A protein surface that combines greasy helices, charged lysines and an exposed strand edge asks for several kinds of chemistry at once. A binder has to cover nonpolar side chains without stranding the polar groups beside them. That is the problem posed by this site on a bacterial HIT domain-containing protein, and the binder here is a 121-residue nanobody.

The target sequence: MVRLAEAADTDGPLLGHLMLVAQKMAAKLGLSNGFRLVINNGRHAGESVPHLHIHLLAGRPMQWPPG

The starting nanobody: EVQLVESGGGTVQPGGSLRLSCEVSGTIDNPYIIGWDRQAPGKQRELVATITDDGVTDYADSVKGRFAISRDKDKNTVYLEMNNLKPEDTAVYYCDVYIYNRRTLILSMSWGQGTQVTVSS

Co-folded model of the target and the binder:
């Protein structure tokens, strides 16, 4: 999958799988103070590689709004 | 770059056993989780089992008690032992790796080409 915007409905189980693994990774890393998941879709969102990536941000207080 | 090679698929009778292997090439210095998922004809892809790099396992309800995931750290290989196999376990089984890169903060996924498991009645 190149980017989220190109996902088909049949990719739903795979996308759910990725969310559950992100949750398992957060638990493994002990991120009890919170974490943020980011998917950069498109050039203005900072997509640099044509392959779906999930950023898992944690370990420090984070600001709102983002960027 | 991490590459995954699955093996151990085949045809067995109901009640039989198989052991799938996933050899992970390369060195992984980052936290990771390895999993097995499967896709049966006409069905959606389903997560079957996961193991963290520190040995914590988790299973889908449909295989709990029958399947066991394990890891050989020395060989960088993950196994799925499948016991009491049923026709509904017939599927292509994929090995997946999820790596969290601490420097880039990216959680990436890679998967193999799959290995066929057939449980014939």
């Amino acid at each position: 999958m190149v980017r989220l915007a190109e996902a088909a409905d049949t990719d739903g189980p795979l996308l759910g799988h990725l969310m559950l693994v992100a949750q398992k990774m957060a638990a493994k890393l002990g991120l009890s103070n919170g974490f943020r998941l980011v998917i950069n879709n498109g050039r203005h969102a900072g997509e640099s590689v044509p392959h779906l990536h999930i950023h898992l941000l944690a370990g420090r207080p984070m600001q709102w709004p983002p960027g | 770059e991490v590459q995954l090679v699955e093996s151990g698929g085949g045809t067995v009778q109901p009640g039989g056993s198989l052991r799938l292997s996933c050899e992970v090439s390369g060195t992984i210095d980052n936290p990771y989780i390895i999993g097995w998922d499967r896709q049966a004809p006409g069905k959606q892809r389903e997560l079957v089992a996961t193991i963290t790099d520190d040995g914590v396992t988790d299973y889908a309800d449909s295989v709990k008690g029958r399947f066991a995931i394990s890891r050989d750290k020395d060989k960088n290989t993950v196994y799925l032992e499948m016991n009491n196999l049923k026709p509904e376990d017939t599927a292509v089984y994929y090995c997946d790796v999820y790596i969290y890169n601490r420097r880039t903060l990216i959680l990436s996924m890679s998967w193999g080409q799959g290995t066929q498991v057939t449980v014939s009645s």

Every structure and binding effect described here is computed rather than measured. Numbering runs sequentially along each chain, with no antibody scheme.

At the start, the nanobody's CDR3 loop lies along the target's Ile54 to Leu56 strand and reaches onto a helix, while CDR2 aspartates meet the target's Lys24 and Lys28. Each design is built from, and compared with, the best one so far, called the parent sequence.

Which binds more strongly, Y98F or the parent sequence? Neither; they are predicted to be equivalent. In CDR3, Tyr98 rests on the target's Val21, and phenylalanine keeps that contact while adding Leu18. The hydroxyl seems dispensable on this nonpolar patch, but the change is not kept.

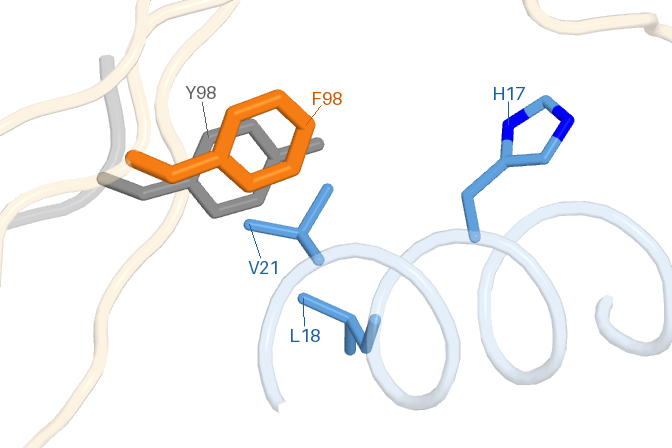
Y98F, with the old side chain in gray, the new one in orange, and target residues His17, Leu18 and Val21 in blue. Dashes in these pictures mark polar contacts in a single prediction; only those that persist from model to model count as bonds in the text.

Does P31Y+D53Q weaken or strengthen the association? The prediction is that it weakens it. Pro31 in CDR1 had touched the target's Leu29, and Asp53 in CDR2 had formed a salt bridge with its Lys28. Neutral glutamine cannot replace that charge, a plausible cost, though the design has no reliable pose and either change could be responsible.

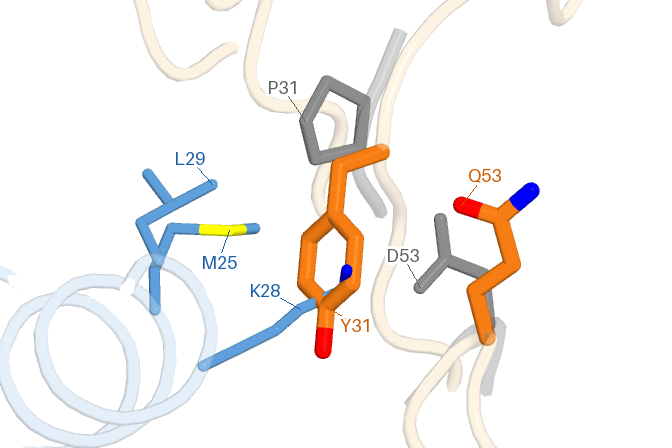
P31Y+D53Q laid onto the parent's pose, near target Met25, Lys28 and Leu29.

Is P31S+Y100F a weaker or stronger partner for the target? Weaker, by prediction, with an uncertain placement. Serine replaces the proline ring that met target Leu29. In CDR3, Tyr100 had covered target Met25, Leu29 and Leu56 and hydrogen-bonded to the Leu56 backbone, a bond phenylalanine cannot make. This design alone cannot separate the two losses.

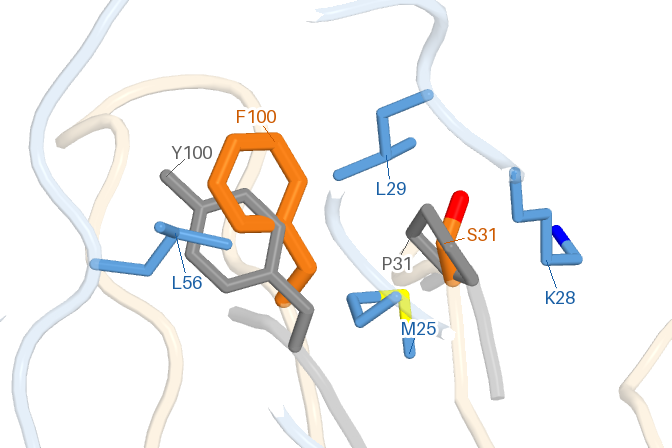
P31S+Y100F beside target Met25, Lys28, Leu29 and Leu56.

Does L105G compromise binding? No, it is predicted to match the parent sequence, which stays in place. Leu105 in CDR3 holds the target's Leu56 through a hydrogen bond between backbones. That bond needs no side chain, and glycine preserves it.

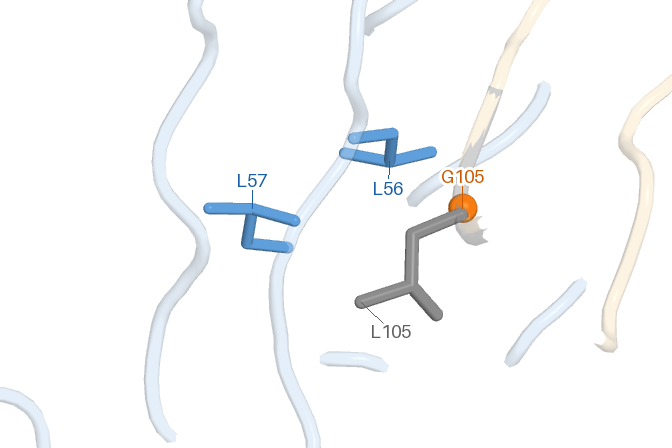
L105G next to target Leu56 and Leu57.

Is the nanobody a worse binder after Y98K+L107F? Yes, far worse in the prediction, and no dependable complex emerges. Leu107 in CDR3 had nestled against target Ala22 and Met25 while bonding to the Ile54 backbone. Phenylalanine may crowd that space, and lysine at 98 would bring a charge to the target's nonpolar Val21.

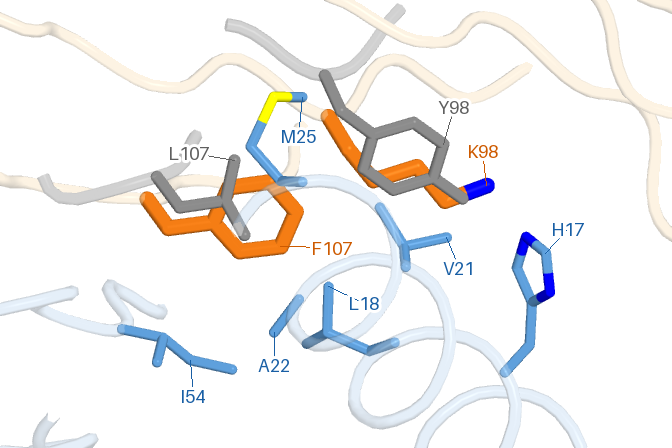
Y98K+L107F among target Leu18, Val21, Ala22, Met25 and Ile54.

Between D53Q+I106P and the parent sequence, which binds more strongly? The parent, by a large predicted margin. The design, which cannot be placed with confidence, gives up the Asp53 charge facing target Lys28 and the CDR3 isoleucine lying on target His53 and His55. Proline also restricts the backbone, so it may distort the stretch that pairs with the target's strand.

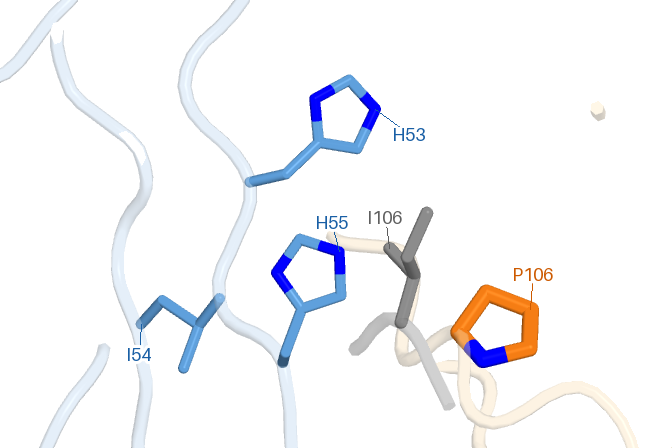
I106P laid onto the parent's pose, alongside target His53, Ile54 and His55.

Does Y98G+Y100K+L107T strengthen or weaken the association? It is predicted to weaken it greatly, leaving no settled binding mode. These CDR3 side chains had together covered target Val21, Ala22, Met25, Leu29 and Leu56. Substituting a gap, a charge and a small polar group probably dismantles the hydrophobic center of the interface.

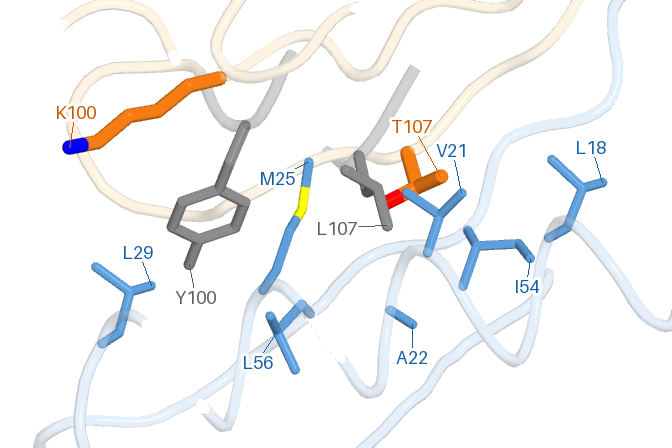
Y100K and L107T with target Val21, Ala22, Met25, Leu29, Ile54 and Leu56.

Is M109P a weaker or stronger partner? Stronger, the prediction says, and it becomes the parent sequence. Met109 in CDR3 had touched target Leu14 and Leu18, whereas proline touches only Leu18. Elsewhere, however, the binder's Arg45 picks up Leu14, its Ile33 reaches Val21, and its Asp37 trades packing against His17 for a hydrogen bond. Proline may stiffen the loop in a shape that seats the whole nanobody better.

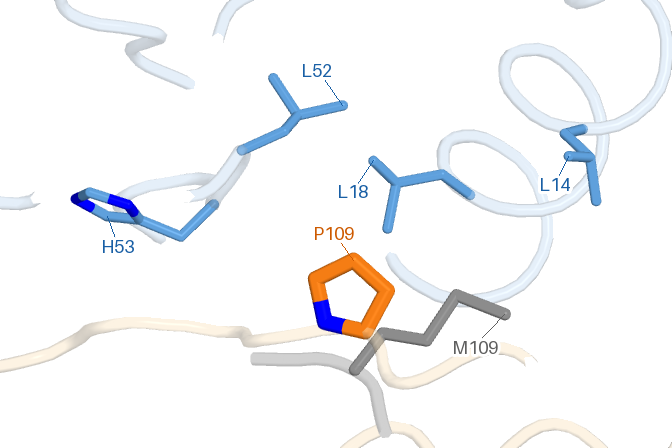
M109P near target Leu14, Leu18, Leu52 and His53.

Does Y100G compromise binding relative to the parent sequence? Yes, predicted binding falls sharply, and the pose becomes uncertain. Glycine removes both the ring spanning target Met25, Leu29 and Leu56 and the hydroxyl that bonds to the Leu56 backbone. As a lone change, it points to residue 100 as an anchor.

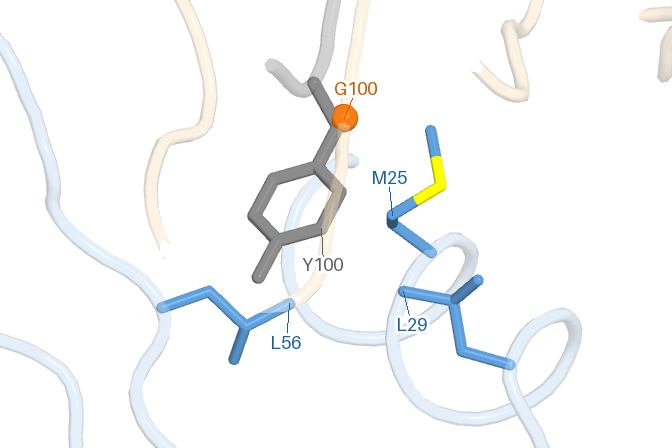
Y100G facing target Met25, Leu29 and Leu56.

Is the nanobody a worse binder after T52D+Y98F+L105W? Yes, it is expected to bind worse. In CDR2, Asp52 keeps threonine's contact with target Lys28 and adds a salt bridge, and the binder's Asp54 pairs with that lysine too. Phe98 adds target His17, while Trp105 merely repeats leucine's contacts with Leu56 and Leu57. Meanwhile the binder's Ile33, Arg45 and Leu47 lose contacts with Val21, Leu14 and His17, respectively, which may outweigh the gains.

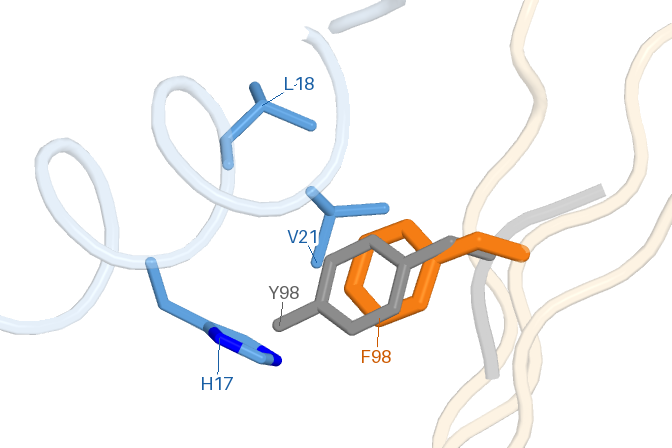
Y98F against target His17, Leu18 and Val21.

How does Y32M+Y98T+Y100I rank against the parent sequence? The parent is predicted to bind far more strongly. Tyr32 in CDR1 had only grazed target Met25 and Lys28, but Tyr98 had covered Leu18 and Val21, and Tyr100 the patch around Leu29. Shorter, branched side chains probably cannot stand in for those rings, although there is no trustworthy pose to check.

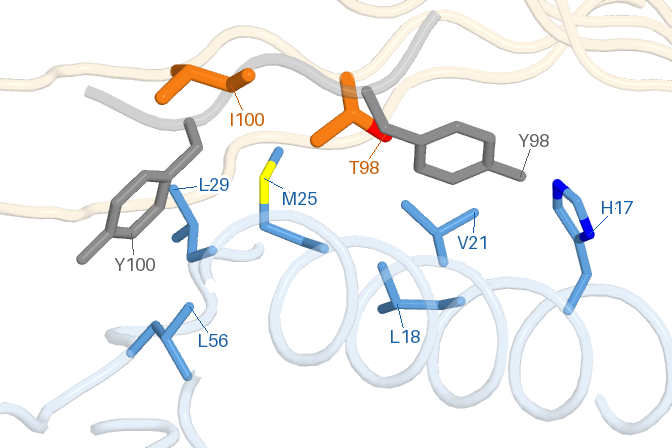
Y98T and Y100I with target Leu18, Val21, Met25, Leu29 and Leu56.

Does Y100F weaken or strengthen the association? It does neither in the prediction, so the parent sequence stands. Phenylalanine loses the hydrogen bond to target Leu56 but still covers Met25, Leu29 and Leu56, and the binder's Trp111 gains a contact with target Met1. Set beside the glycine result, this suggests that the ring matters much more than its hydroxyl.

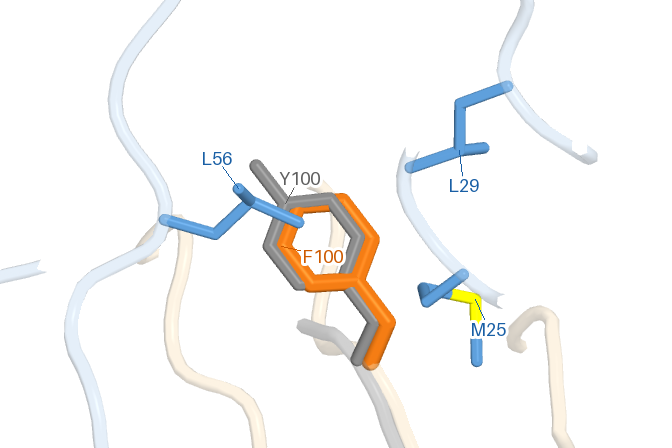
Y100F facing target Met25, Leu29 and Leu56.

Is T52D+Y100F+L105W a weaker or stronger partner? Stronger, as computed, and all three changes enter the parent sequence. Trp105 keeps its backbone bond and lies on target Leu31 and Leu56, where leucine had touched Leu57. Phe100 stays on Leu29 and Leu56. The binder's Asp52 and Asp54 form salt bridges with Lys28, although hydrogen bonds to target His17 and the salt bridge to Lys24 disappear.

The same T52D+L105W pair fares worse alongside Y98F, so the gain seems to belong to the combination. Perhaps removing the hydroxyl at 100 lets tryptophan settle differently.

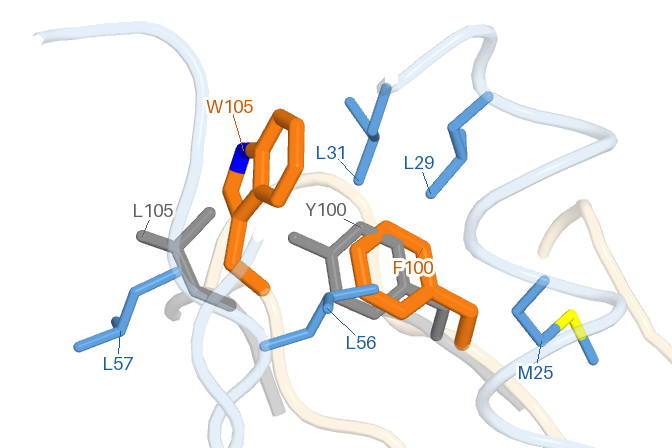
Y100F and L105W among target Met25, Leu29, Leu31, Leu56 and Leu57.

Does D58W+P109T compromise binding? Yes, severely, according to the prediction. In CDR2, tryptophan leans on target Lys24, which Asp58 had only brushed, but carries no complementary charge. Thr109 hardly reaches target Leu18 and lacks the backbone hydrogen bond that Pro109 made to His51. The binder's Arg45 and Trp105 also slip off Leu14 and Leu31. Losing proline may unseat the loop, though the changes are not tested apart.

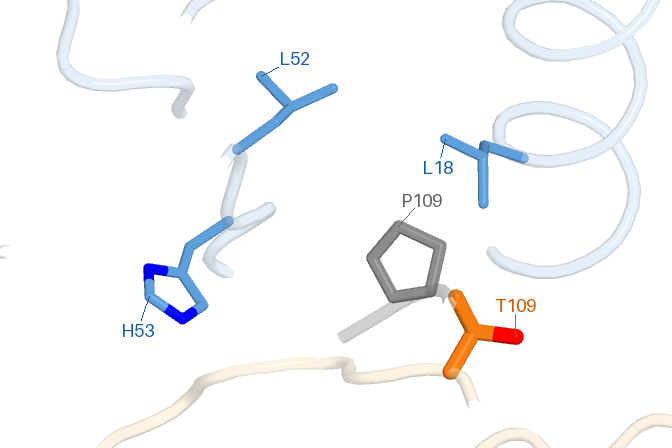
P109T near target Leu18, Leu52 and His53.

Is the nanobody a worse binder after Y32I+Y98F? No, it is predicted to bind better, and this becomes the parent sequence. Ile32 settles against target Met25, which tyrosine had only skimmed, and Phe98 adds His17 to its contacts with Leu18 and Val21. Trp105 gains target Leu29, while the binder's Pro31 and Ile33 give up some contacts. A snug nonpolar partner for methionine is a plausible benefit, but neither change is isolated in this background.

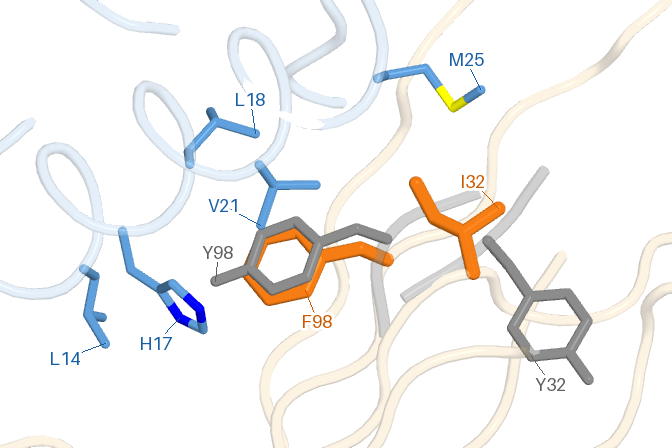
Y32I+Y98F along target Leu14, His17, Leu18, Val21 and Met25.

Which binds more strongly, F100I or the parent sequence? The parent, and the computed gap is large. Phe100 had spanned target Met25, Leu29 and Leu56, and with isoleucine no convincing pose is found. Hydrophobicity alone seems insufficient here without the reach and flat face of a ring.

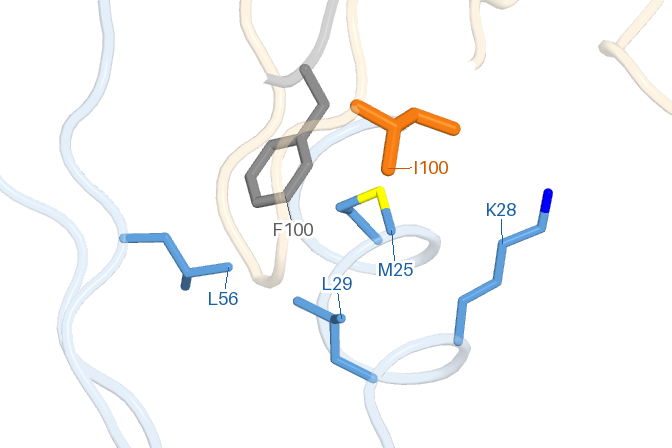
F100I laid onto the parent's pose, near target Met25, Lys28, Leu29 and Leu56.

Does I99T+R103E weaken or strengthen the association? It weakens it in the model. Neither CDR3 position has a steady target contact, before or after. In CDR1, Ile32 leaves target Met25 while Pro31 and Ile33 move onto it. The contacts do not clearly explain the result; altered loop shape or charge might.

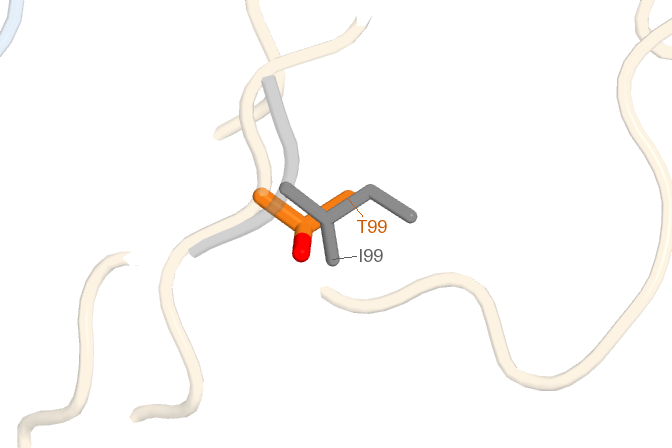
I99T, with no target residue close enough to be drawn.

Is T104V a weaker or stronger partner? Much weaker, by prediction, with no well-defined pose. Thr104 in CDR3 has no lasting contact with the target, so the interface offers no direct explanation. Valine is similar in size but lacks the hydroxyl, which might help shape the loop.

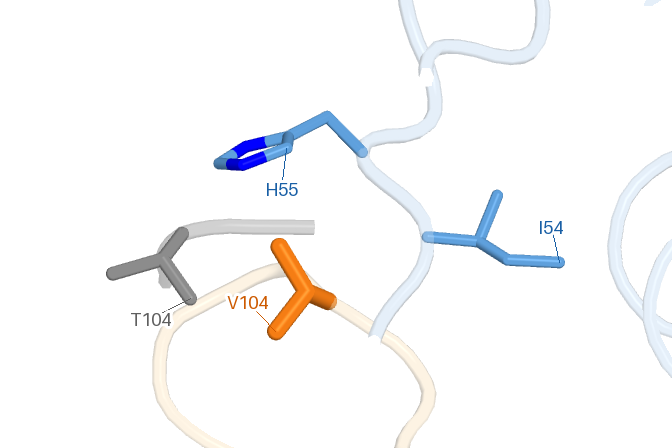
T104V laid onto the parent's pose, with target Ile54 and His55.

Does F100Y+W105A compromise binding? Yes, the predicted loss is large. Tyr100 keeps the ring contacts and regains its hydrogen bond to target Leu56. Ala105 keeps the backbone bond but surrenders tryptophan's hold on target Leu29, Leu31 and Leu56, and the binder's Ile32, Leu107 and Trp111 lose contacts too. Since glycine at 105 and either ring at 100 are tolerated in earlier designs, the interface may have come to depend on Phe100 and Trp105 together.

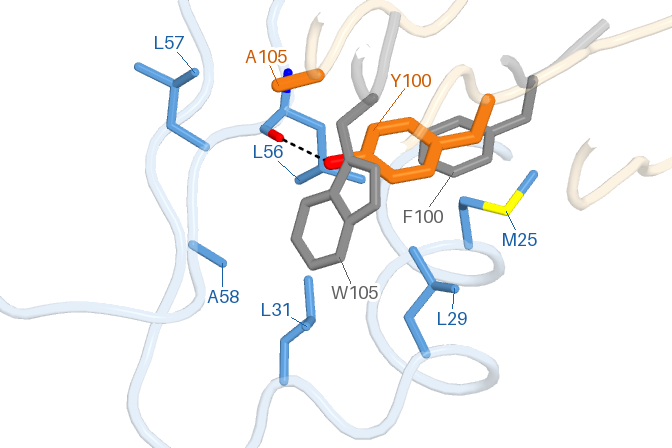
F100Y+W105A among target Met25, Leu29, Leu31 and Leu56.

The best design overall is therefore the one produced by Y32I+Y98F. It carries Y32I+T52D+Y98F+Y100F+L105W+M109P, has a confidently modelled interface, and is predicted to bind far better than the starting nanobody.

Its sequence: EVQLVESGGGTVQPGGSLRLSCEVSGTIDNPIIIGWDRQAPGKQRELVATIDDDGVTDYADSVKGRFAISRDKDKNTVYLEMNNLKPEDTAVYYCDVFIFNRRTWILSPSWGQGTQVTVSS

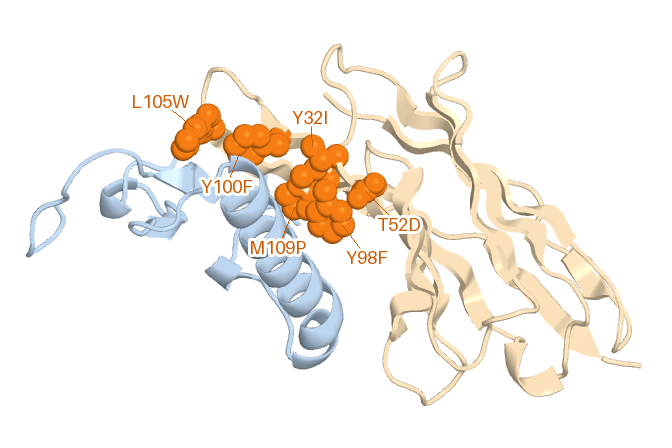
The final complex, with the target in pale blue, the binder in pale orange, and side chains that differ from the start as orange spheres.

For this target, the predictions favor a CDR3 that pairs with the exposed strand while covering the helix with nonpolar side chains. The backbones of Trp105 and Leu107 bond to target Leu56 and Ile54, with Ile106 resting on His53 and His55. Phe98 and Leu107 cover target Leu18 and Val21. Position 100 calls for an aromatic ring over Met25, Leu29 and Leu56, and does best as phenylalanine in the company of Trp105. Proline at 109, against target Leu18, is the only change predicted to help on its own.

Around that core, the favored design places Ile32 on target Met25 and keeps CDR2 acidic near Lys28. Asp53 and Asp54 make the final salt bridges, leaving the contribution of Asp52 unclear. Framework residues Arg45, Leu47 and Trp111 cover the area around target Leu14 and His17.

The predictions argue against losing the ring at 100 and, from combined changes, against charged or small polar residues in the core, proline at 106, and giving up Asp53, Trp105 or Pro109. They also favor leaving Thr104, and probably Ile99 and Arg103, as they are, even though none steadily touches the target.